Side-chain replacements in an antibody against the BAZ1A bromodomain

The surface covered by this antibody Fv lay mainly along the helices of the BAZ1A bromodomain. It combined several acidic and neutral polar side chains with exposed hydrophobic ones, while neighbouring loops supplied a lysine and an arginine.

Target sequence: GGVHELSAFEQLVVELVRHDDSWPFLKLVSKIQVPDYYDIIKKPIALNIIREKVNKCEYKLASEFIDDIELMFSNCFEYNPRNTSEAKAGTRLQAFFHIQAQKL

Starting antibody: VH: QVQLQESGPGLVKPSQTLSLTCTVSGNSIDYGYTWHWIRQHPGKGLEWIGSIYWSGRTEYNPSLKSLVTISADTSKNQFSLKLSSVTAADTAVYYCARGPYTNDNYYMDVWGQGTTVTVSS VL: DIQMTQSPSSVSASVGDRVTITCKASQSISSHVAWYQQKPGKAPEPLIYSASHLYSGVPSRFSGSGSGTDFTLTISSLQPEDFATYYCQQANSFPLTFGQGTKLEIK

Co-folded model of the target and the binder:
């Protein structure tokens, strides 16, 4: 807990954002560009929102932070068929995240 | 910390329906994980029964597909197993487990303690 | 269905020994193998995911390797608490399947 843990959350989010496969996850999906997205995905989340929650100290436990990131990936896999660029990017980024999350 | 606890009757008669519930604490079951049922027969190893995604989608072992139903009750933070028409071959320890929602790597990072079910007259 | 074949079925070893357990998949599963430790009367405990990545809290004497079809779990210096049954799991595709287990016993 505390300041050390919050620094670790920020570092991990920065690593996710820098990853080549972060592009589907940087910001929330546009309703204009993807009109049915919010009919299917009821708990939307993205890296910019997670980063803001870290900055505001909204995560009291590492598990809460991990859960939001896992939700982000699960939304991707729920909405996007397996063979899409978004799902493939999600698969690779999730694998990277699972390695990095062991450091928490 | 996430904890999973199985519950249900330990003794079931042949031809009846086995019904088990997994109660989850420390994690919302509608928060993007995948939830599994696994069993372990005496003298045999582990057998995956099926999984339910937070969205309600299911995957079942083909060997059991016509007999098994997995469902979730998000208001109680529980997911459940029903196995119909049981026989002595269904005697086992039943485990629930959690894993990440994924497309290609379905490992299980949290397990319940297990509950023993005996199918006997 | 992907079959996972473990060997040996059992091994008898002493504290301090190096122990190697292997698992073969009937078809390529990339690195999508998990390993679990199970002590009598207890649930399986996760040890390794993705063939080689240890869960937090797992002692460094455990290591995993392999890709494709051939996978290995190694315990570099056996401790008394390591006597258990070990299972591999292919995590690549449904139906998920487990190896038959390797019982590690004290000599």
């Amino acid at each position: 807990g505390g300041v050390h843990e919050l620094s670790a959350f920020e570092q991990l989010v920065v690593e996710l954002v820098r990853h080549d496969d972060s592009w589907p996850f940087l910001k929330l999906v546009s309703k204009i560009q993807v009109p049915d997205y919010y009919d299917i995905i009821k708990k939307p989340i993205a890296l910019n929102i997670i980063r803001e929650k870290v900055n505001k100290c909204e995560y009291k436990l590492a598990s809460e932070f991990i859960d939001d990131i896992e939700l982000m990936f699960s939304n991707c896999f729920e909405y996007n068929p397996r063979n899409t660029s978004e799902a493939k990017a999600g698969t690779r980024l999730q694998a990277f995240f699972h390695i990095q999350a062991q450091k928490l | 910390q996430v904890q999973l606890q199985e519950s249900g009757p330990g003794l079931v008669k042949p031809s009846q329906t086995l019904s088990l519930t997994c109660t989850v604490s420390g994690n919302s079951i509608d928060y993007g994980y995948t939830w599994h049922w696994i069993r372990q027969h005496p003298g045999k190893g582990l057998e995956w029964i099926g999984s339910i995604y937070w969205s309600g989608r299911t995957e079942y072992n083909p060997s059991l597909k016509s007999l098994v139903t997995i469902s979730a009750d998000t208001s109680k933070n529980q997911f459940s197993l029903k196995l119909s028409s049981v026989t002595a071959a269904d005697t086992a320890v039943y485990y629930c487990a959690r894993g990440p929602y994924t497309n290609d790597n379905y490992y299980m990072d949290v397990w319940g303690q297990g509950t023993t079910v005996t199918v006997s007259s | 269905d992907i079959q996972m074949t473990q060997s040996p079925s059992s091994v008898s070893a002493s504290v301090g020994d190096r122990v190697t357990i292997t698992c073969k998949a009937s078809q390529s599963i990339s690195s999508h193998v998990a390993w679990y430790q199970q002590k009598p009367g207890k649930a399986p405990e996760p040890l390794i995911y993705s063939a080689s990545h240890l869960y937090s809290g797992v002692p460094s004497r455990f290591s995993g390797s392999g890709s494709g079809t051939d996978f290995t779990l190694t315990i570099s210096s056996l401790q008394p608490e390591d006597f258990a049954t070990y299972y591999c799991q292919q995590a690549n595709s449904f139906p998920l399947t487990f190896g038959q287990g390797t019982k590690l016993e004290i000599k």

All structures and outcomes were computed, and none was measured by experiment. Residues are numbered sequentially along each chain. Antibody residues are labelled heavy or light, and unlabelled residues belong to the target. Each variant was made from, and compared with, the best design up to that point, called the template.

With heavy Y31W and heavy S55A both present, the antibody's hold was predicted to loosen greatly. Heavy Y31, in CDR-H1, had rested against D67, D68 and L71 and hydrogen-bonded to D68, while heavy S55, in CDR-H2, had hydrogen-bonded to E78. The variant could not be placed reliably on the target. Each replacement removed a hydroxyl from beside a carboxylate, but their separate effects were unknown.

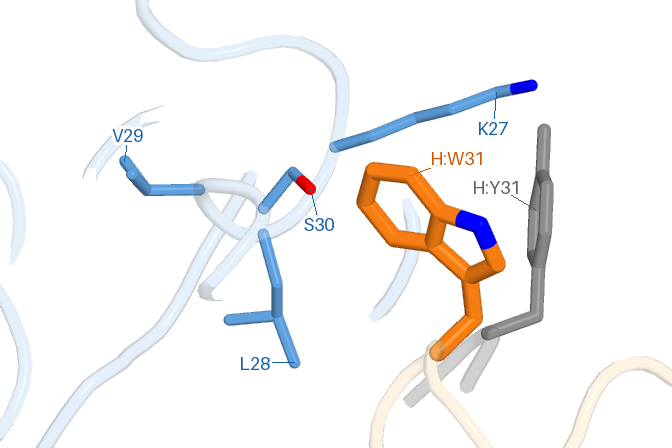
Heavy Y31W near target K27, L28, V29 and S30, with the template laid onto the variant's pose, the old side chain gray, the new one orange and target residues blue. These views use one predicted model apiece and draw its polar contacts as dashes; the text follows the consensus of the predictions, so the two can differ.

Pairing heavy Y33A with heavy S55A was flagged as probably much looser than the template. Heavy Y33, in CDR-H1, had hydrogen-bonded to D67 and lain against D67 and E70, which a methyl group could hardly do. No dependable pose emerged, and because the serine that bonded to E78 was also removed, neither replacement could be blamed alone.

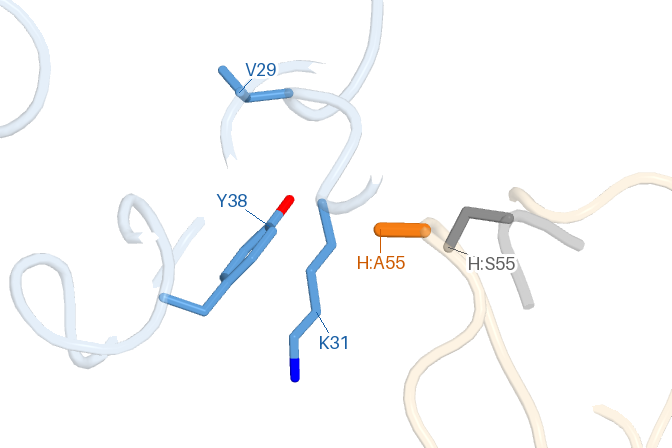
Heavy S55A near target V29, K31 and Y38, with the template laid onto the variant's pose.

The heavy W54N variant was predicted to engage the target about as strongly as the template, which was retained. The CDR-H2 tryptophan had touched and hydrogen-bonded to S74, whereas asparagine only grazed L71 and S74. Heavy-chain hydrogen bonds to K43 and D68 disappeared, perhaps offset by new light-chain contacts with I99 and Q102.

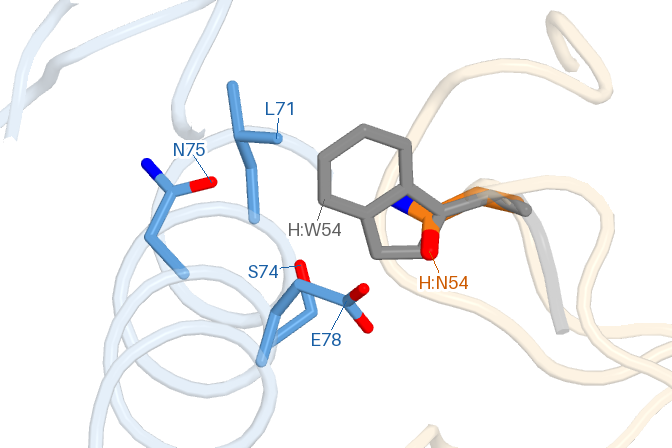
Heavy W54N with target L71, S74, N75 and E78.

For light H53Y, in CDR-L2, the prediction was enhanced binding, and this variant became the template. Both rings lay against I99, so the contacts alone did not explain the gain. The larger tyrosine ring may have covered that hydrophobic side chain better.

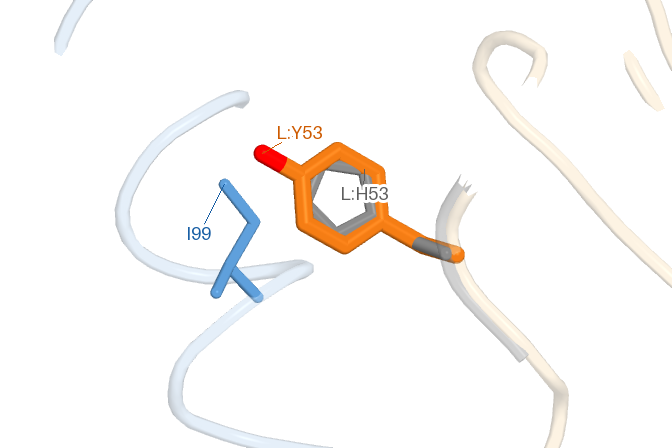
Light H53Y with target I99.

For predicted binding, heavy P100S was very harmful. The proline, in CDR-H3, had sat against H98, and the serine variant had no trustworthy pose. Proline restricts the backbone, so its removal may have cost the loop its shape as well as a contact.

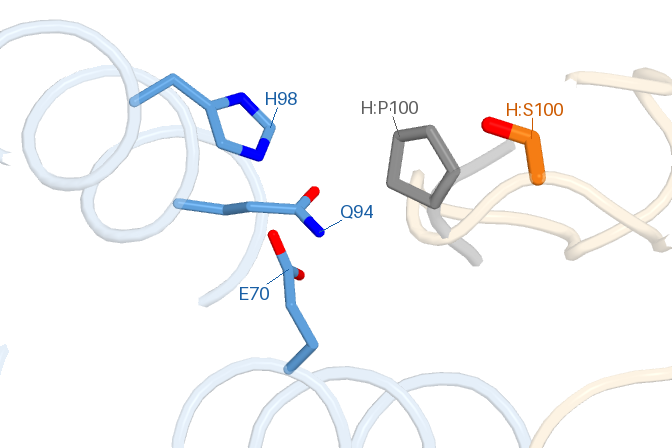
Heavy P100S with target E70, Q94 and H98.

The heavy N103D variant lost much of its predicted affinity. This CDR-H3 asparagine had contacted F77 and R82 and made a backbone hydrogen bond to R82. Aspartate might have seemed a natural partner for arginine, yet the complex could not be modelled with confidence. Possibly the added negative charge was unwelcome on a largely acidic surface.

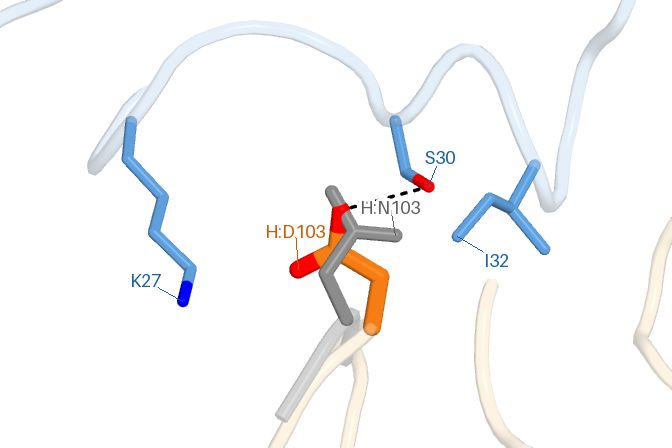
Heavy N103D near target K27, S30 and I32, with the template laid onto the variant's pose.

With light Y53K in place, the hold was expected to loosen sharply. Tyrosine had covered I99, and the lysine variant gave no reliable arrangement. The order of tyrosine, histidine and lysine suggested that I99 was better matched by a broad ring than by a flexible, charged chain.

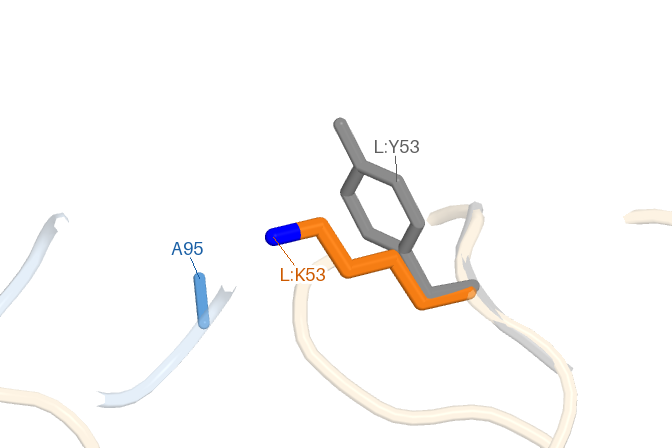
Light Y53K near target A95, with the template laid onto the variant's pose.

Heavy W54F was judged probably indistinguishable from the template in predicted binding and was not kept. Phenylalanine lay against S74 and E78, as tryptophan did in this template, but could not hydrogen-bond to S74. Elsewhere, the heavy G32 backbone bonded to S74 and heavy R98 formed a salt bridge with D67, while heavy Y106 lost its bond to R82. These changes appeared to balance.

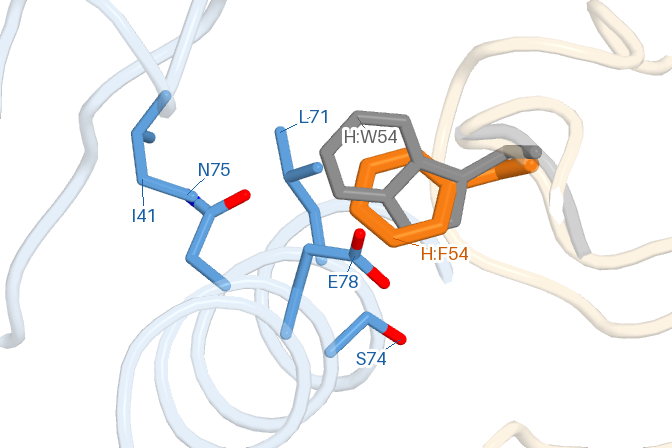
Heavy W54F with target I41, L71, S74, N75 and E78.

The heavy W54Y variant was predicted to engage the target more strongly and became the template, carrying light Y53 with it. Tyrosine kept the packing against S74 and E78, reached L71, and hydrogen-bonded to the N75 side chain and the backbones of S74 and N75. The heavy G32 bond to S74 appeared again. Since phenylalanine had brought no gain, the hydroxyl was the likely advantage, held by the ring at a distance that asparagine could not span.

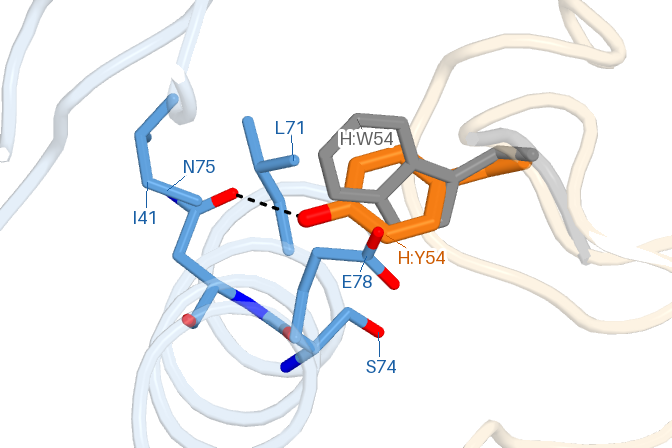
Heavy W54Y with target I41, L71, S74, N75 and E78.

For heavy G32N, in CDR-H1, the prediction was greatly reduced binding. The glycine backbone had hydrogen-bonded to S74, and the variant's position on the target was uncertain. Such a close approach may have left no room for a side chain, or required a backbone conformation that favors glycine.

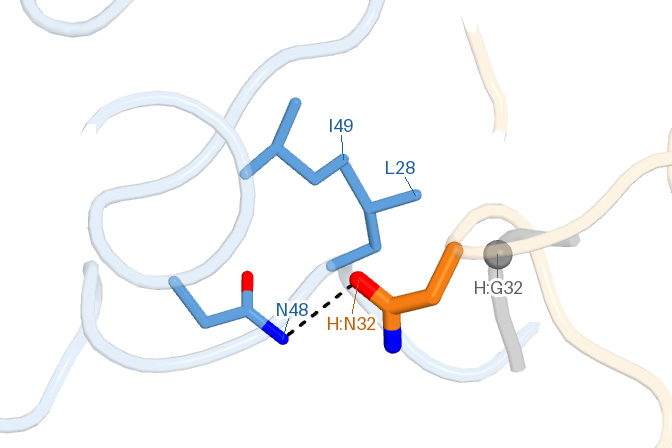
Heavy G32N near target L28, N48 and I49, with the template laid onto the variant's pose.

For computed binding, heavy Y33K was severely harmful. Tyrosine had bonded to D67 and packed against D67 and E70, but lysine merely brushed these residues and S74, forming no salt bridge. Heavy N27 and heavy Y54 also lost contacts, although others appeared at Q94 and Q102. An opposite charge was apparently no substitute for a well-seated ring.

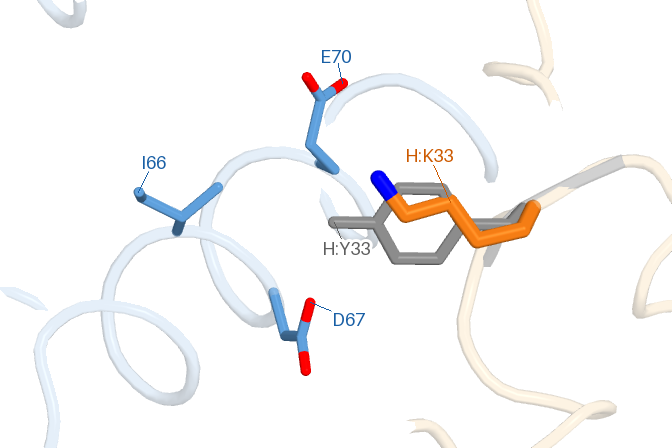
Heavy Y33K with target I66, D67 and E70.

The heavy N27Q variant kept about the same predicted affinity and was not carried forward. Both amides hydrogen-bonded from CDR-H1 to D67, so the extra length seemed to add little. Heavy Y31 lost packing against K43, D68 and L71, while new contacts formed at L61, Q94 and Q102.

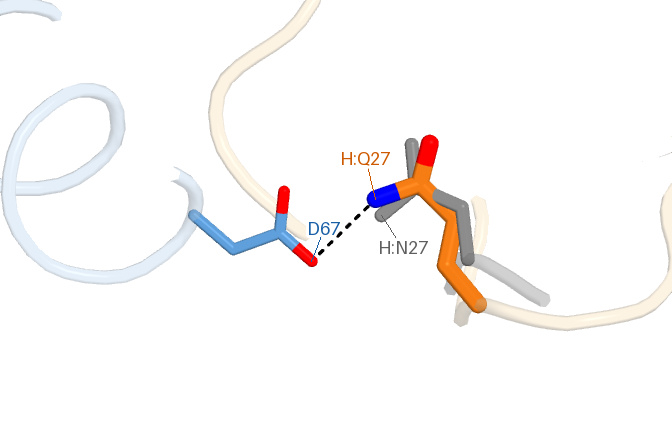
Heavy N27Q with target D67.

With heavy T102W present, the modelled hold loosened greatly. The CDR-H3 threonine had scarcely reached F77 and Q94, whereas tryptophan pressed against Q94 and H98 and hydrogen-bonded to E70 and H98. Its loop neighbours gained contacts too, but heavy Y33 lost its packing against D67 and E70, and heavy Y54 its packing against E78. The bulky ring seemed to win local contacts by unseating more valuable ones.

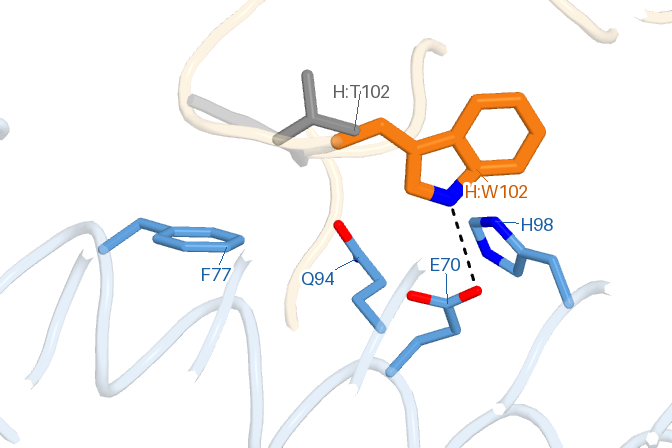
Heavy T102W with target E70, F77, Q94 and H98.

For heavy N27H, the prediction was enhanced binding, and it joined the template. Histidine preserved the hydrogen bond to D67 and also packed against it, which neither amide had done and which plausibly accounted for the gain. Nearby, the heavy Y33 backbone gained a bond to S74, while heavy G32 and heavy Y54 lost theirs and heavy Y31 ceased to pack against D67.

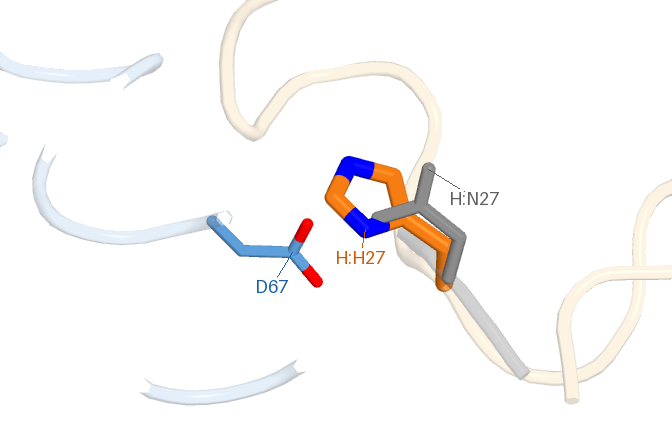
Heavy N27H with target D67.

The heavy Y101L variant lost predicted affinity and was set aside. Leucine preserved this CDR-H3 position's packing against S74 and F77 and its backbone bond to Q94. It gave up the tyrosine's packing and both hydrogen bonds at E78, and heavy N103 no longer rested against R82. Hydrophobic bulk thus appeared to do only part of the tyrosine's work.

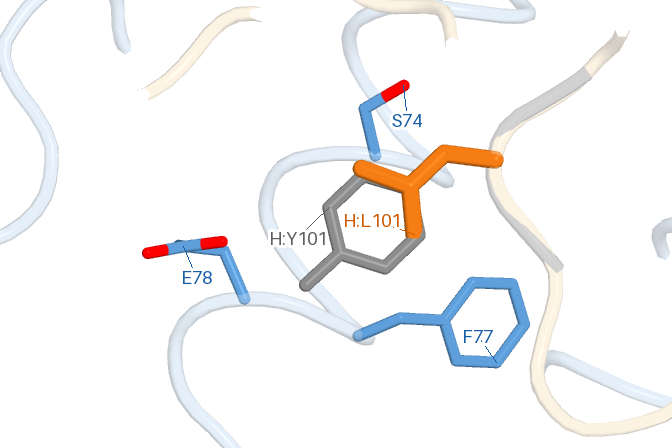
Heavy Y101L with target S74, F77 and E78.

The best design combined light H53Y, heavy W54Y and heavy N27H. It had a confidently modelled interface and was predicted to bind far better than the starting antibody.

Final antibody: VH: QVQLQESGPGLVKPSQTLSLTCTVSGHSIDYGYTWHWIRQHPGKGLEWIGSIYYSGRTEYNPSLKSLVTISADTSKNQFSLKLSSVTAADTAVYYCARGPYTNDNYYMDVWGQGTTVTVSS VL: DIQMTQSPSSVSASVGDRVTITCKASQSISSHVAWYQQKPGKAPEPLIYSASYLYSGVPSRFSGSGSGTDFTLTISSLQPEDFATYYCQQANSFPLTFGQGTKLEIK

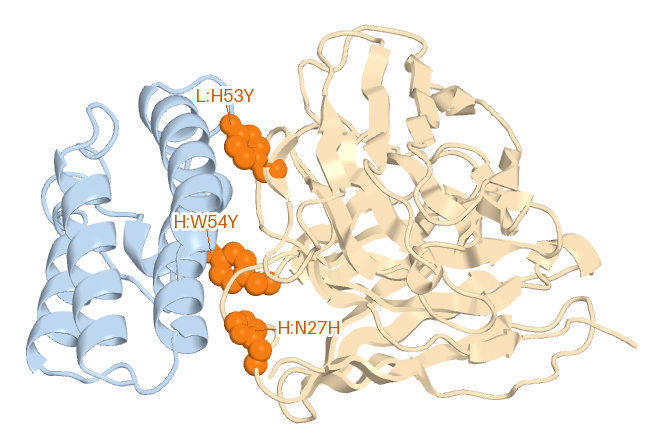
The whole final complex, with the target pale blue, the antibody pale orange and the side chains that differ from the start as orange spheres.

On this target, the predictions favored rings that could both pack and hydrogen-bond: heavy H27, Y31 and Y33 around D67 and D68, and heavy Y54 and Y101 along the stretch from S74 to E78. Heavy S55 and R57 also met E78, and heavy D30 paired with K43. Around H98, I99 and Q102, the favored design presented further rings, namely heavy P100 and Y107 and light Y49 and Y53.

The predictions also favored keeping glycine at heavy 32, the compact threonine at heavy 102 and neutral asparagine at heavy 103. They weighed against exchanging interface tyrosines for lysine or leucine, replacing heavy P100 with serine, and adding bulk that disturbed the rings already in place.